Biochemist: The target is an AsnC family transcriptional regulator, or possibly one domain of it. Its sequence is: MVETVDHLHLVDVAILNALQEDGRMVYADLARHAGMSDSACLRRVKQLEAKGIIERYGAFVDQKAVGLPLNVFLTVTLTSQAEHALREFEADIASVAEVMECFLMTGTADYLIRLVARDVDDLESLHARKLTRLKHVARVTSSIAMRQVVKRSRLPLRP

We start from this 75-residue minibinder: GFEEVLRFFFRFLKRLEERGELPELLVTIERDPERYIFRIRLGDRVIEAEFDRDDSPEKAERLADEFERRVEEAL

Computed backbone of the complex, before any changes:
């Protein structure tokens, strides 16, 4: 059972907002931000972790800085919406390391996918070698993103 | 074949990338078993080329050259 937003107190929102901005914040500073004692804050953070509300900690990495500046969006239409066709396509797409996100869209078996790529040569290789091998594909539309207008990692929590 | 069509298109994209033009263009590649459609949008202008699977290499090259010319004119 997933705990609902109804049980997310003001102090939880303060903790989560602070950690979403600085996941390396020491407990003393976090407790001060949340208006709690150090021990109460530590306990509450551990509860949020145990409940899976804090999913994991990680670094955010700049795509341009690491040489993967291209974002490419695919929309995919399959030849069949049979369950085996969905599973086989999804297994194929899961094996493509450049795929960052893949969503089965509501109302149809169409997928929306975000890929990252190094450059135009890399993108050519992806199209020629990997995307052509996806099973059950009726149509792929590939769009190179011009500019990332908003990049936001912090979930907008309400008190 | 489709590999030749992809080579023509991506060679052109690579030149645009090298010139710093690529970030200003909306580039779309549409594919089904019978054809490719390449589309570049710059502002209100849309330049498209359609390549059928059965197009001769000579026809594909002419279509690619025309497509490139139209995009260069729009830039």
């Amino acid at each position: 059972m997933v705990e609902t937003v109804d049980h997310l107190h003001l102090v939880d929102v303060a903790i989560l907002n602070a950690l979403q901005e600085d996941g390396r914040m020491v407990y003393a500073d976090l407790a001060r931000h949340a208006g709690m004692s150090d021990s109460a804050c530590l306990r509450r953070v551990k509860q949020l972790e145990a409940k899976g509300i804090i999913e994991r900690y990680g670094a955010f990495v700049d795509q341009k800085a690491v040489g993967l500046p291209l974002n490419v969006f695919l929309t995919v239409t399959l030849t069949s919406q049979a369950e085996h066709a969905l599973r086989e396509f999804e297994a194929d797409i899961a094996s493509v390391a450049e795929v960052m996100e893949c969503f089965l869209m509501t109302g149809t078996a169409d997928y929306l996918i975000r890929l990252v790529a190094r450059d135009v040569d890399d993108l050519e290789s992806l199209h020629a070698r990997k995307l052509t091998r996806l099973k059950h594909v009726a149509r792929v539309t590939s769009s190179i993103a011009m500019r990332q207008v908003v990049k936001r990692s912090r979930l907008p929590l309400r008190p | 074949g489709f590999e030749e069509v992809l080579r023509f298109f991506f060679r052109f994209l690579k030149r645009l990338e090298e010139r710093g033009e690529l970030p200003e263009l909306l580039v779309t590649i549409e594919r089904d078993p019978e054809r490719y459609i390449f589309r570049i949008r710059l502002g209100d202008r849309v330049i498209e080329a359609e390549f059928d699977r059965d197009d001769s290499p000579e026809k594909a090259e002419r279509l690619a050259d025309e497509f490139e010319r139209r995009v260069e004119e729009a830039l």

What does the site look like?

Structural biologist: It comprises a target helix carrying Val120, Asp121, Leu123, Glu124 and His127, and a strand running from Ala138 to Ile144. The binder lays its first helix against that helix and pairs its first strand with that strand. Residues numbered above 100 are always the target's, and mutations are always in the binder. All structures and binding effects here are computational predictions, with no experimental measurements behind them. Each design is compared with the parent, the best one so far.

Biochemist: Binder Glu30, in the strand, rests against Arg139. Would swapping the parent for the Glu30 to Asp design improve our hit?

Structural biologist: No, it's predicted to be a lateral change, so the parent stays. Asp30 forms a salt bridge with Arg139 and a hydrogen bond with Thr141. Such exposed interactions compete with water, which may be why they add so little.

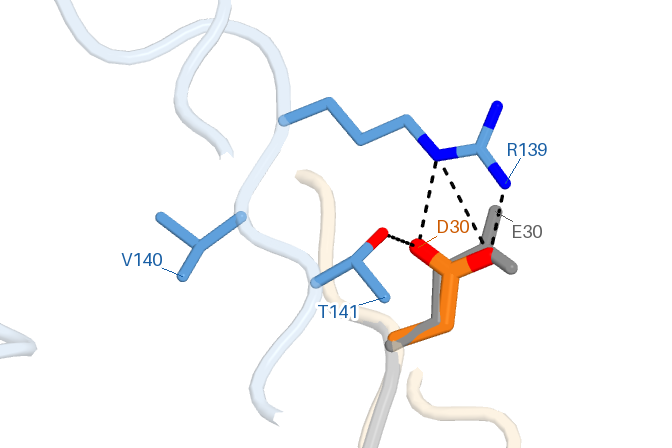
Glu30 to Asp near Arg139 and Thr141, with the old side chain gray, the new one orange and target residues blue. In every panel, a dashed line is a polar contact in that particular model; the description keeps to bonds found in a majority of the models.

Biochemist: Val27 and Ile29 make backbone hydrogen bonds to Ile144 and Ser142, while their side chains touch Ile144 and His127, respectively. Will changing both to Ala, along with Glu30 to Asp, let the binder engage more strongly?

Structural biologist: No, less strongly in the prediction. The backbone bonds survive, but both side-chain contacts vanish. Since Asp30 alone was neutral, the trimmed hydrophobic side chains are the likely cause, though we can't separate the two.

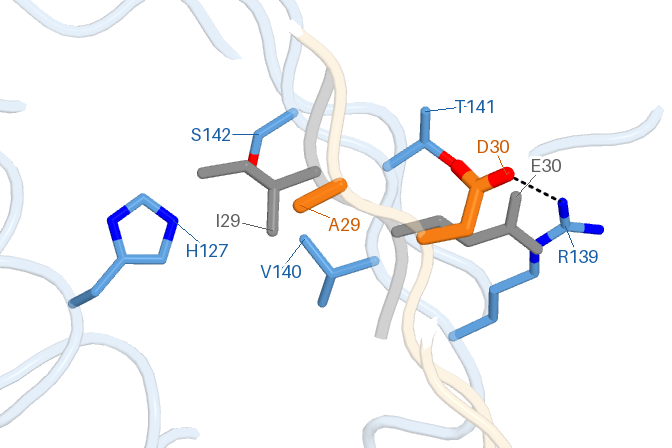
Ile29 to Ala and Glu30 to Asp, with His127, Arg139 and Ser142.

Biochemist: In the binder helix, Phe10 lies against Leu123, Glu124 and His127, and Glu17 touches Val120 and hydrogen-bonds to its backbone. Strand residue Leu26 meets Met146. Would Phe10 to Lys, Glu17 to Pro and Leu26 to Ala together be an upgrade?

Structural biologist: No, a large predicted downgrade, and the binder can't be placed reliably. Losing the ring, putting proline in a helix and shortening the leucine could each contribute.

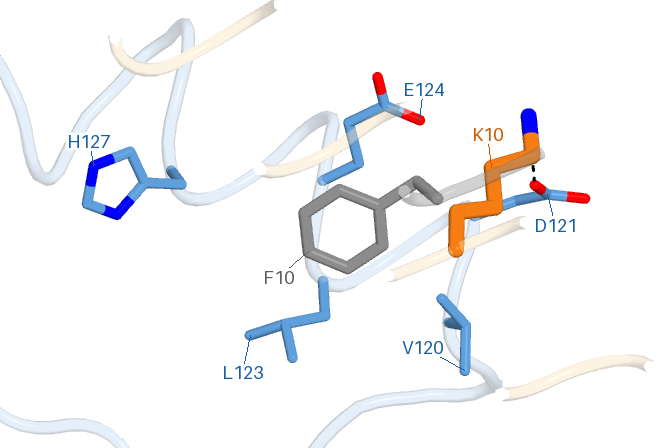
Phe10 to Lys, with Leu123, Glu124 and His127.

Biochemist: Take Leu6 to Glu, Phe10 to Leu and Glu30 to Asn. Helix residue Leu6 only grazes Glu124 and Ala128; Phe10 covers Leu123, Glu124 and His127, and Glu30 meets Arg139. Does this weaken or strengthen the association?

Structural biologist: It's predicted to weaken it greatly, again leaving the binding geometry uncertain. Glu6 might repel Glu124, Leu10 offers less surface, and Asn30 has no charge to attract Arg139, but no single cause is isolated.

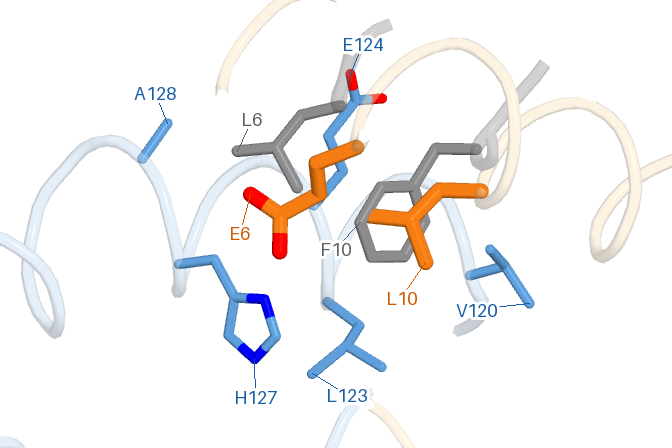
Phe10 to Leu and Leu6 to Glu, with Leu123, Glu124, His127 and Ala128.

Biochemist: Strand residue Arg31 makes a backbone hydrogen bond with Val140. Does Arg31 to Gln bind more tightly than the parent?

Structural biologist: No, about as tightly in the model. Gln31 keeps that bond and settles against Val140. Apparently the arginine side chain contributes little that glutamine can't replace.

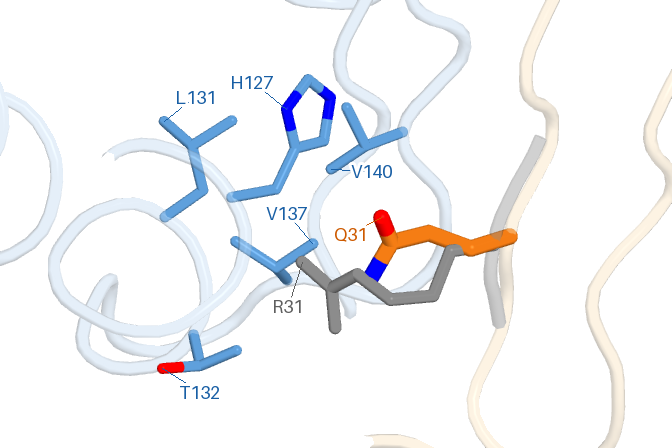
Arg31 to Gln, with His127 and Val140.

Biochemist: Thr28, also in the strand, just brushes Thr141, Ser142 and Ser143. Would Thr28 to Tyr improve our hit?

Structural biologist: No, it's a predicted setback. The ring does lie against Thr141, so the contacts don't explain the loss. Perhaps a small, beta-branched residue suits this stretch of paired strand better.

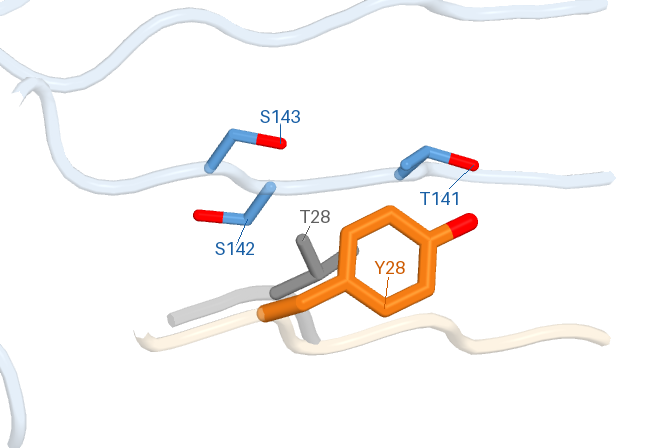
Thr28 to Tyr, with Thr141, Ser142 and Ser143.

Biochemist: Ile29 touches His127 and pairs with the Ser142 backbone. Will Ile29 to Trp let the binder engage more strongly?

Structural biologist: Yes, more strongly by prediction, and this becomes the parent. Trp29 keeps the backbone bond and reaches Leu123, Ser142 and Ile144, while binder Leu6 now meets His127. The broad indole probably fills space between the target's helix and strand that isoleucine leaves open.

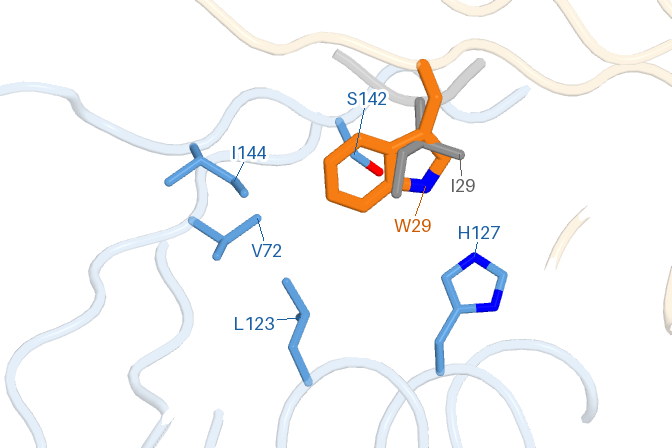
Ile29 to Trp, with the target's Val72, Leu123, His127, Ser142 and Ile144.

Biochemist: Helix residue Lys14 forms a salt bridge with Asp121, loop residue Leu25 skims Met146, and Val27 pairs with and leans on Ile144. Suppose we combine Lys14 to Gly, Leu25 to Met and Val27 to Leu. Is that an upgrade?

Structural biologist: No, the model shows a severe downgrade, with the binder displaced. Gly14 has no lasting target contact, Leu27 pairs with Ser142 instead, and Trp29 loses Leu123 and Ser142. The strand seems to slip out of register, though which mutation drives that is unclear.

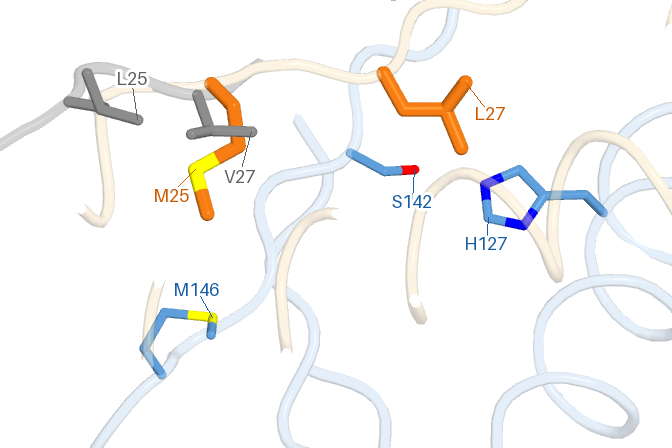
Val27 to Leu and Leu25 to Met, with His127, Ser142 and Met146, the old binder laid onto the new pose.

Biochemist: Back at Arg31, with its backbone bond to Val140, does Arg31 to Glu weaken or strengthen the association?

Structural biologist: It's predicted to strengthen it, so Glu31 joins Trp29 in the parent. It retains the backbone bond, touches Val140 and His127, and hydrogen-bonds to His127. Glutamine showed no such bond in the earlier background, suggesting that a carboxylate is the better partner for this histidine.

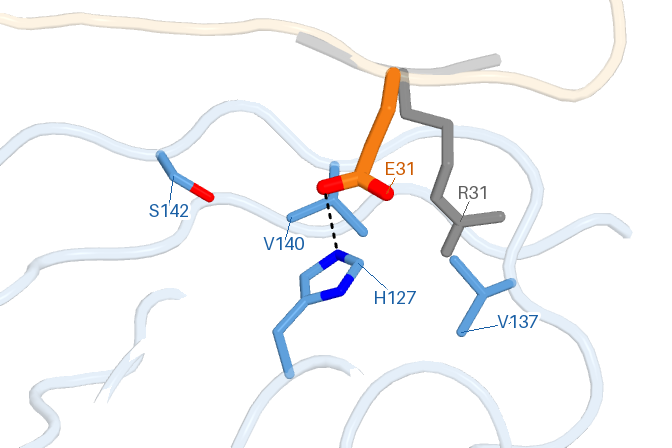
Arg31 to Glu, with His127, Val140 and Ser142.

Biochemist: Val27 meets Ile144 through both backbone and side chain. Does Val27 to Ile bind more tightly?

Structural biologist: No, the prediction is just as tightly, and Val27 stays. Isoleucine makes the same contacts. Both are hydrophobic, beta-branched strand formers, and the extra carbon seems to gain nothing.

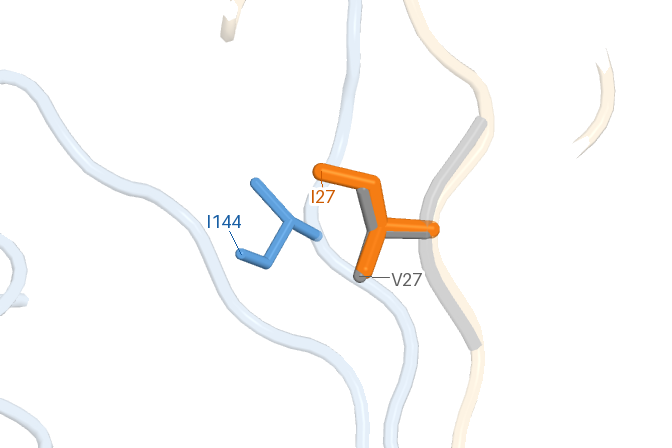
Val27 to Ile, beside Ile144.

Biochemist: Leu6 now rests on His127. In the binder's loops, Pro23 grazes Met146 and Asp32 lies against Arg139. Would Leu6 to Met, Pro23 to Gly and Asp32 to Gly together improve our hit?

Structural biologist: Yes, a predicted improvement, and all three carry forward. The contacts don't say why: Met6 still touches His127, the glycines hardly reach the target, and Trp29 loses Leu123. Looser loops might let the strand settle better, but no one mutation can take the credit.

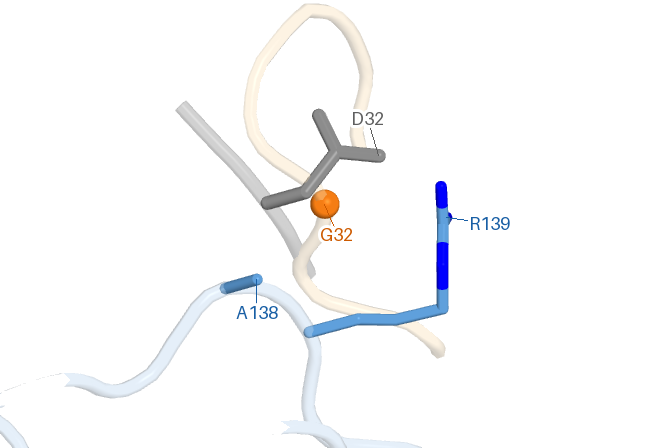
Asp32 to Gly, with Ala138 and Arg139.

Biochemist: In this parent, Trp29 pairs with Ser142 and lies against both Ser142 and Ile144. Will Trp29 to Ser let the binder engage more strongly?

Structural biologist: No, less strongly, as modelled. Ser29 keeps only the backbone bond, and neighboring Thr28 loses a hydrogen bond it makes to Ser143 in the parent. Serine is presumably too small to cover this surface.

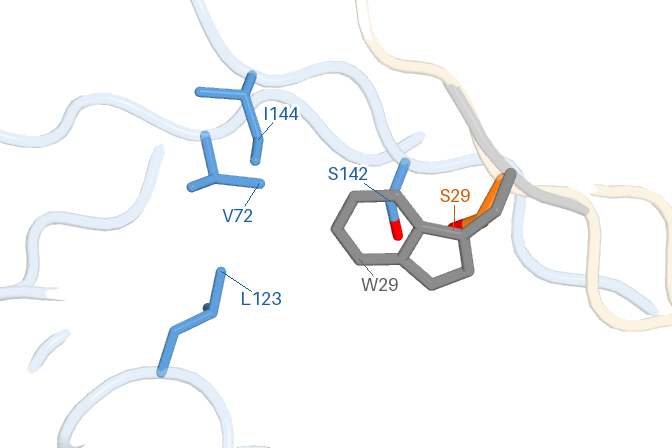
Trp29 to Ser, with the target's Val72, Leu123, Ser142 and Ile144.

Biochemist: Suppose that same tryptophan, on Ser142 and Ile144, becomes Arg. Would that be an upgrade?

Structural biologist: No, a large computed downgrade. The backbone bond holds, but the side-chain packing goes, Val27 comes off Ile144, and Glu31 no longer rests on His127. Length alone seems insufficient, and a charge is probably costly in this largely nonpolar space.

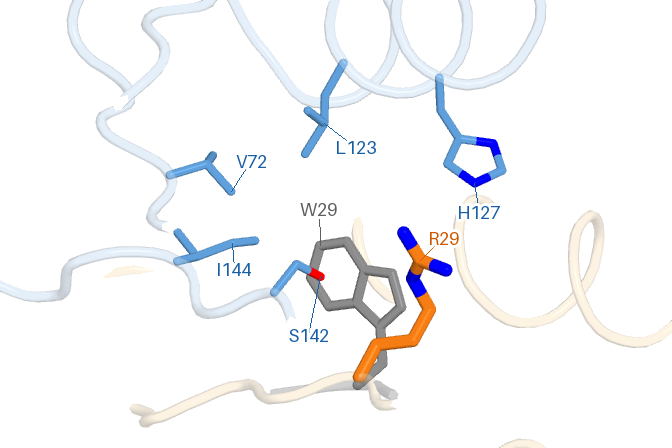
Trp29 to Arg, with Leu123, His127, Ser142 and Ile144.

Biochemist: And Trp29 to Phe, putting a different ring by Ser142 and Ile144? Does that weaken or strengthen the association?

Structural biologist: It weakens it in the prediction, despite a new salt bridge from Lys14 to Glu124. Phe29 holds on to Ser142 but misses Ile144, so the indole's reach appears to matter beyond simply being aromatic. Trp29 stays.

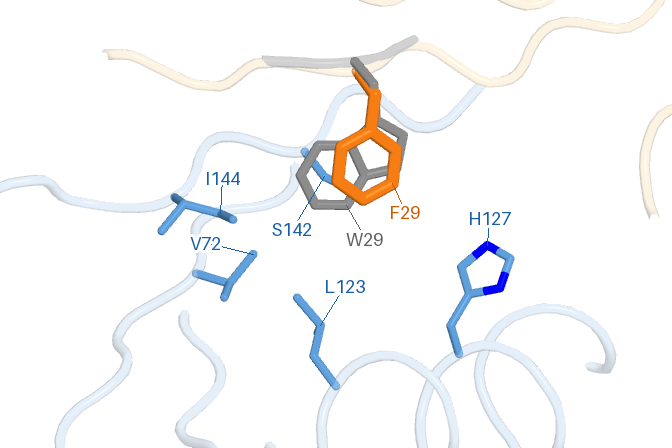
Trp29 to Phe, with Leu123, Ser142 and Ile144.

Biochemist: Phe10 still spans Leu123, Glu124 and His127. Does Phe10 to Ala bind more tightly than the parent?

Structural biologist: No, it's expected to bind far less tightly. Ala10 touches only Glu124, and Trp29 regaining Leu123 doesn't compensate. This single mutation points to the ring as a main anchor, which may help explain the earlier combinations containing Lys10 or Leu10.

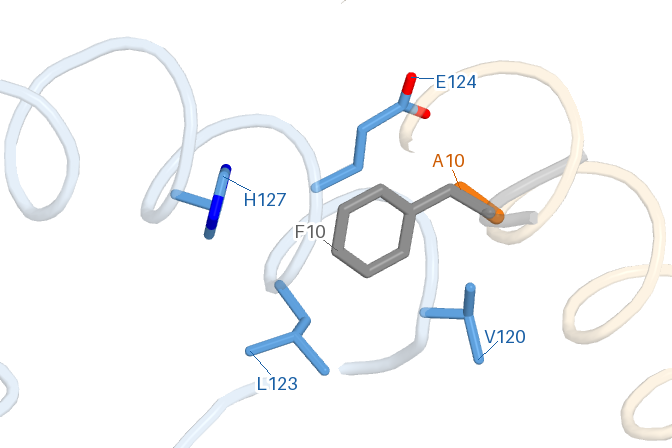
Phe10 to Ala, with Leu123, Glu124 and His127.

Biochemist: Loop residue Leu25 has only a glancing contact with Met146. Would Leu25 to Glu improve our hit?

Structural biologist: No, a setback in the model. Glu25 is just as peripheral, yet Val27 loses its side-chain contact with Ile144 and Thr28 its hydrogen bond to Ser143. The effect looks indirect, as though the leucine helps position the adjoining strand.

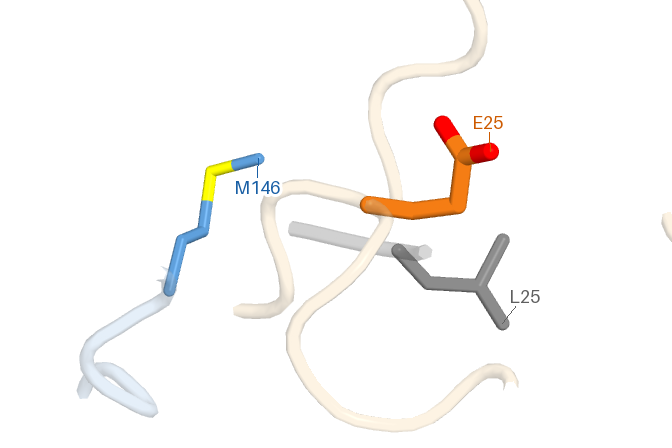
Leu25 to Glu, near Met146.

Biochemist: Will Phe10 to Trp, at the position facing Leu123, Glu124 and His127, let the binder engage more strongly?

Structural biologist: No, about as strongly by prediction, so Phe10 remains. Trp10 covers the same residues, and Lys14 adds a salt bridge to Glu124. Phenylalanine seems already large enough for this patch.

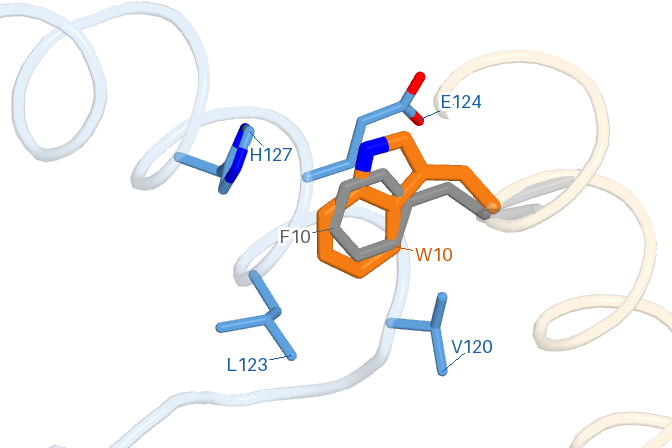
Phe10 to Trp, with Leu123, Glu124 and His127.

Biochemist: Glu31 hydrogen-bonds to His127 and to the Val140 backbone. Would Glu31 to Pro be an upgrade?

Structural biologist: No, a steep predicted downgrade. Pro31 touches Val140, but both hydrogen bonds disappear and Glu30 leaves Arg139. Proline has neither a backbone NH nor a carboxylate, so it likely frays the strand pairing as well as giving up His127.

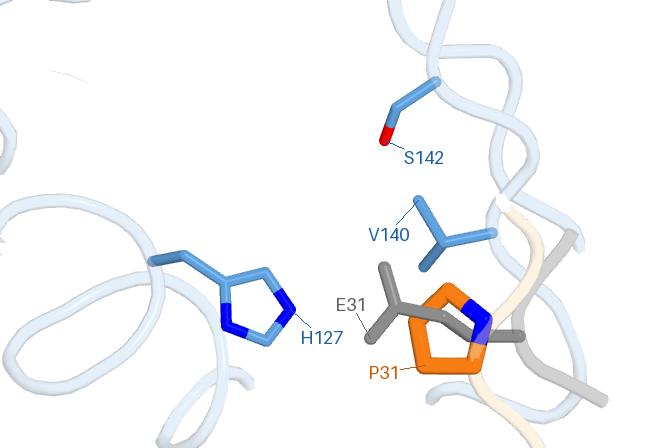
Glu31 to Pro, with His127, Val140 and Ser142.

Biochemist: Which design comes out best overall?

Structural biologist: The one carrying Leu6 to Met, Pro23 to Gly, Ile29 to Trp, Arg31 to Glu and Asp32 to Gly. It's predicted to bind far better than the starting design, with a confidently modelled interface. Its sequence is: GFEEVMRFFFRFLKRLEERGELGELLVTWEEGPERYIFRIRLGDRVIEAEFDRDDSPEKAERLADEFERRVEEAL

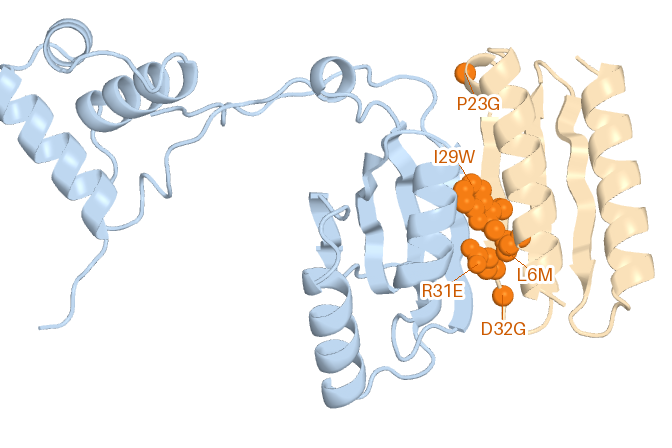
The final complex, with the target pale blue, the binder pale orange and side chains that differ from the start as orange spheres.

Biochemist: So what does this target want from a binder?

Structural biologist: The predictions favor a strand held in register, with binder positions 27, 29 and 31 making backbone bonds to Ile144, Ser142 and Val140. They favor Val or Ile at 27, Trp at 29 to reach Ile144, and Glu at 31 to hydrogen-bond to His127. Between these, Thr28 meets Ser143, and position 30 accepts either acid opposite Arg139.

On the binder helix, they favor a large aromatic at 10, Phe or Trp, over Leu123, Glu124 and His127. The best design also has Met6 on His127, Leu13 and Glu17 on Val120, Lys14 paired with Asp121, and strand residue Leu26 on Met146, though none of these is tested alone, and neither are the loop glycines. The predictions argue against Ala at 10, Ser, Arg or even Phe at 29, Tyr at 28, Glu at 25, and Pro at 31.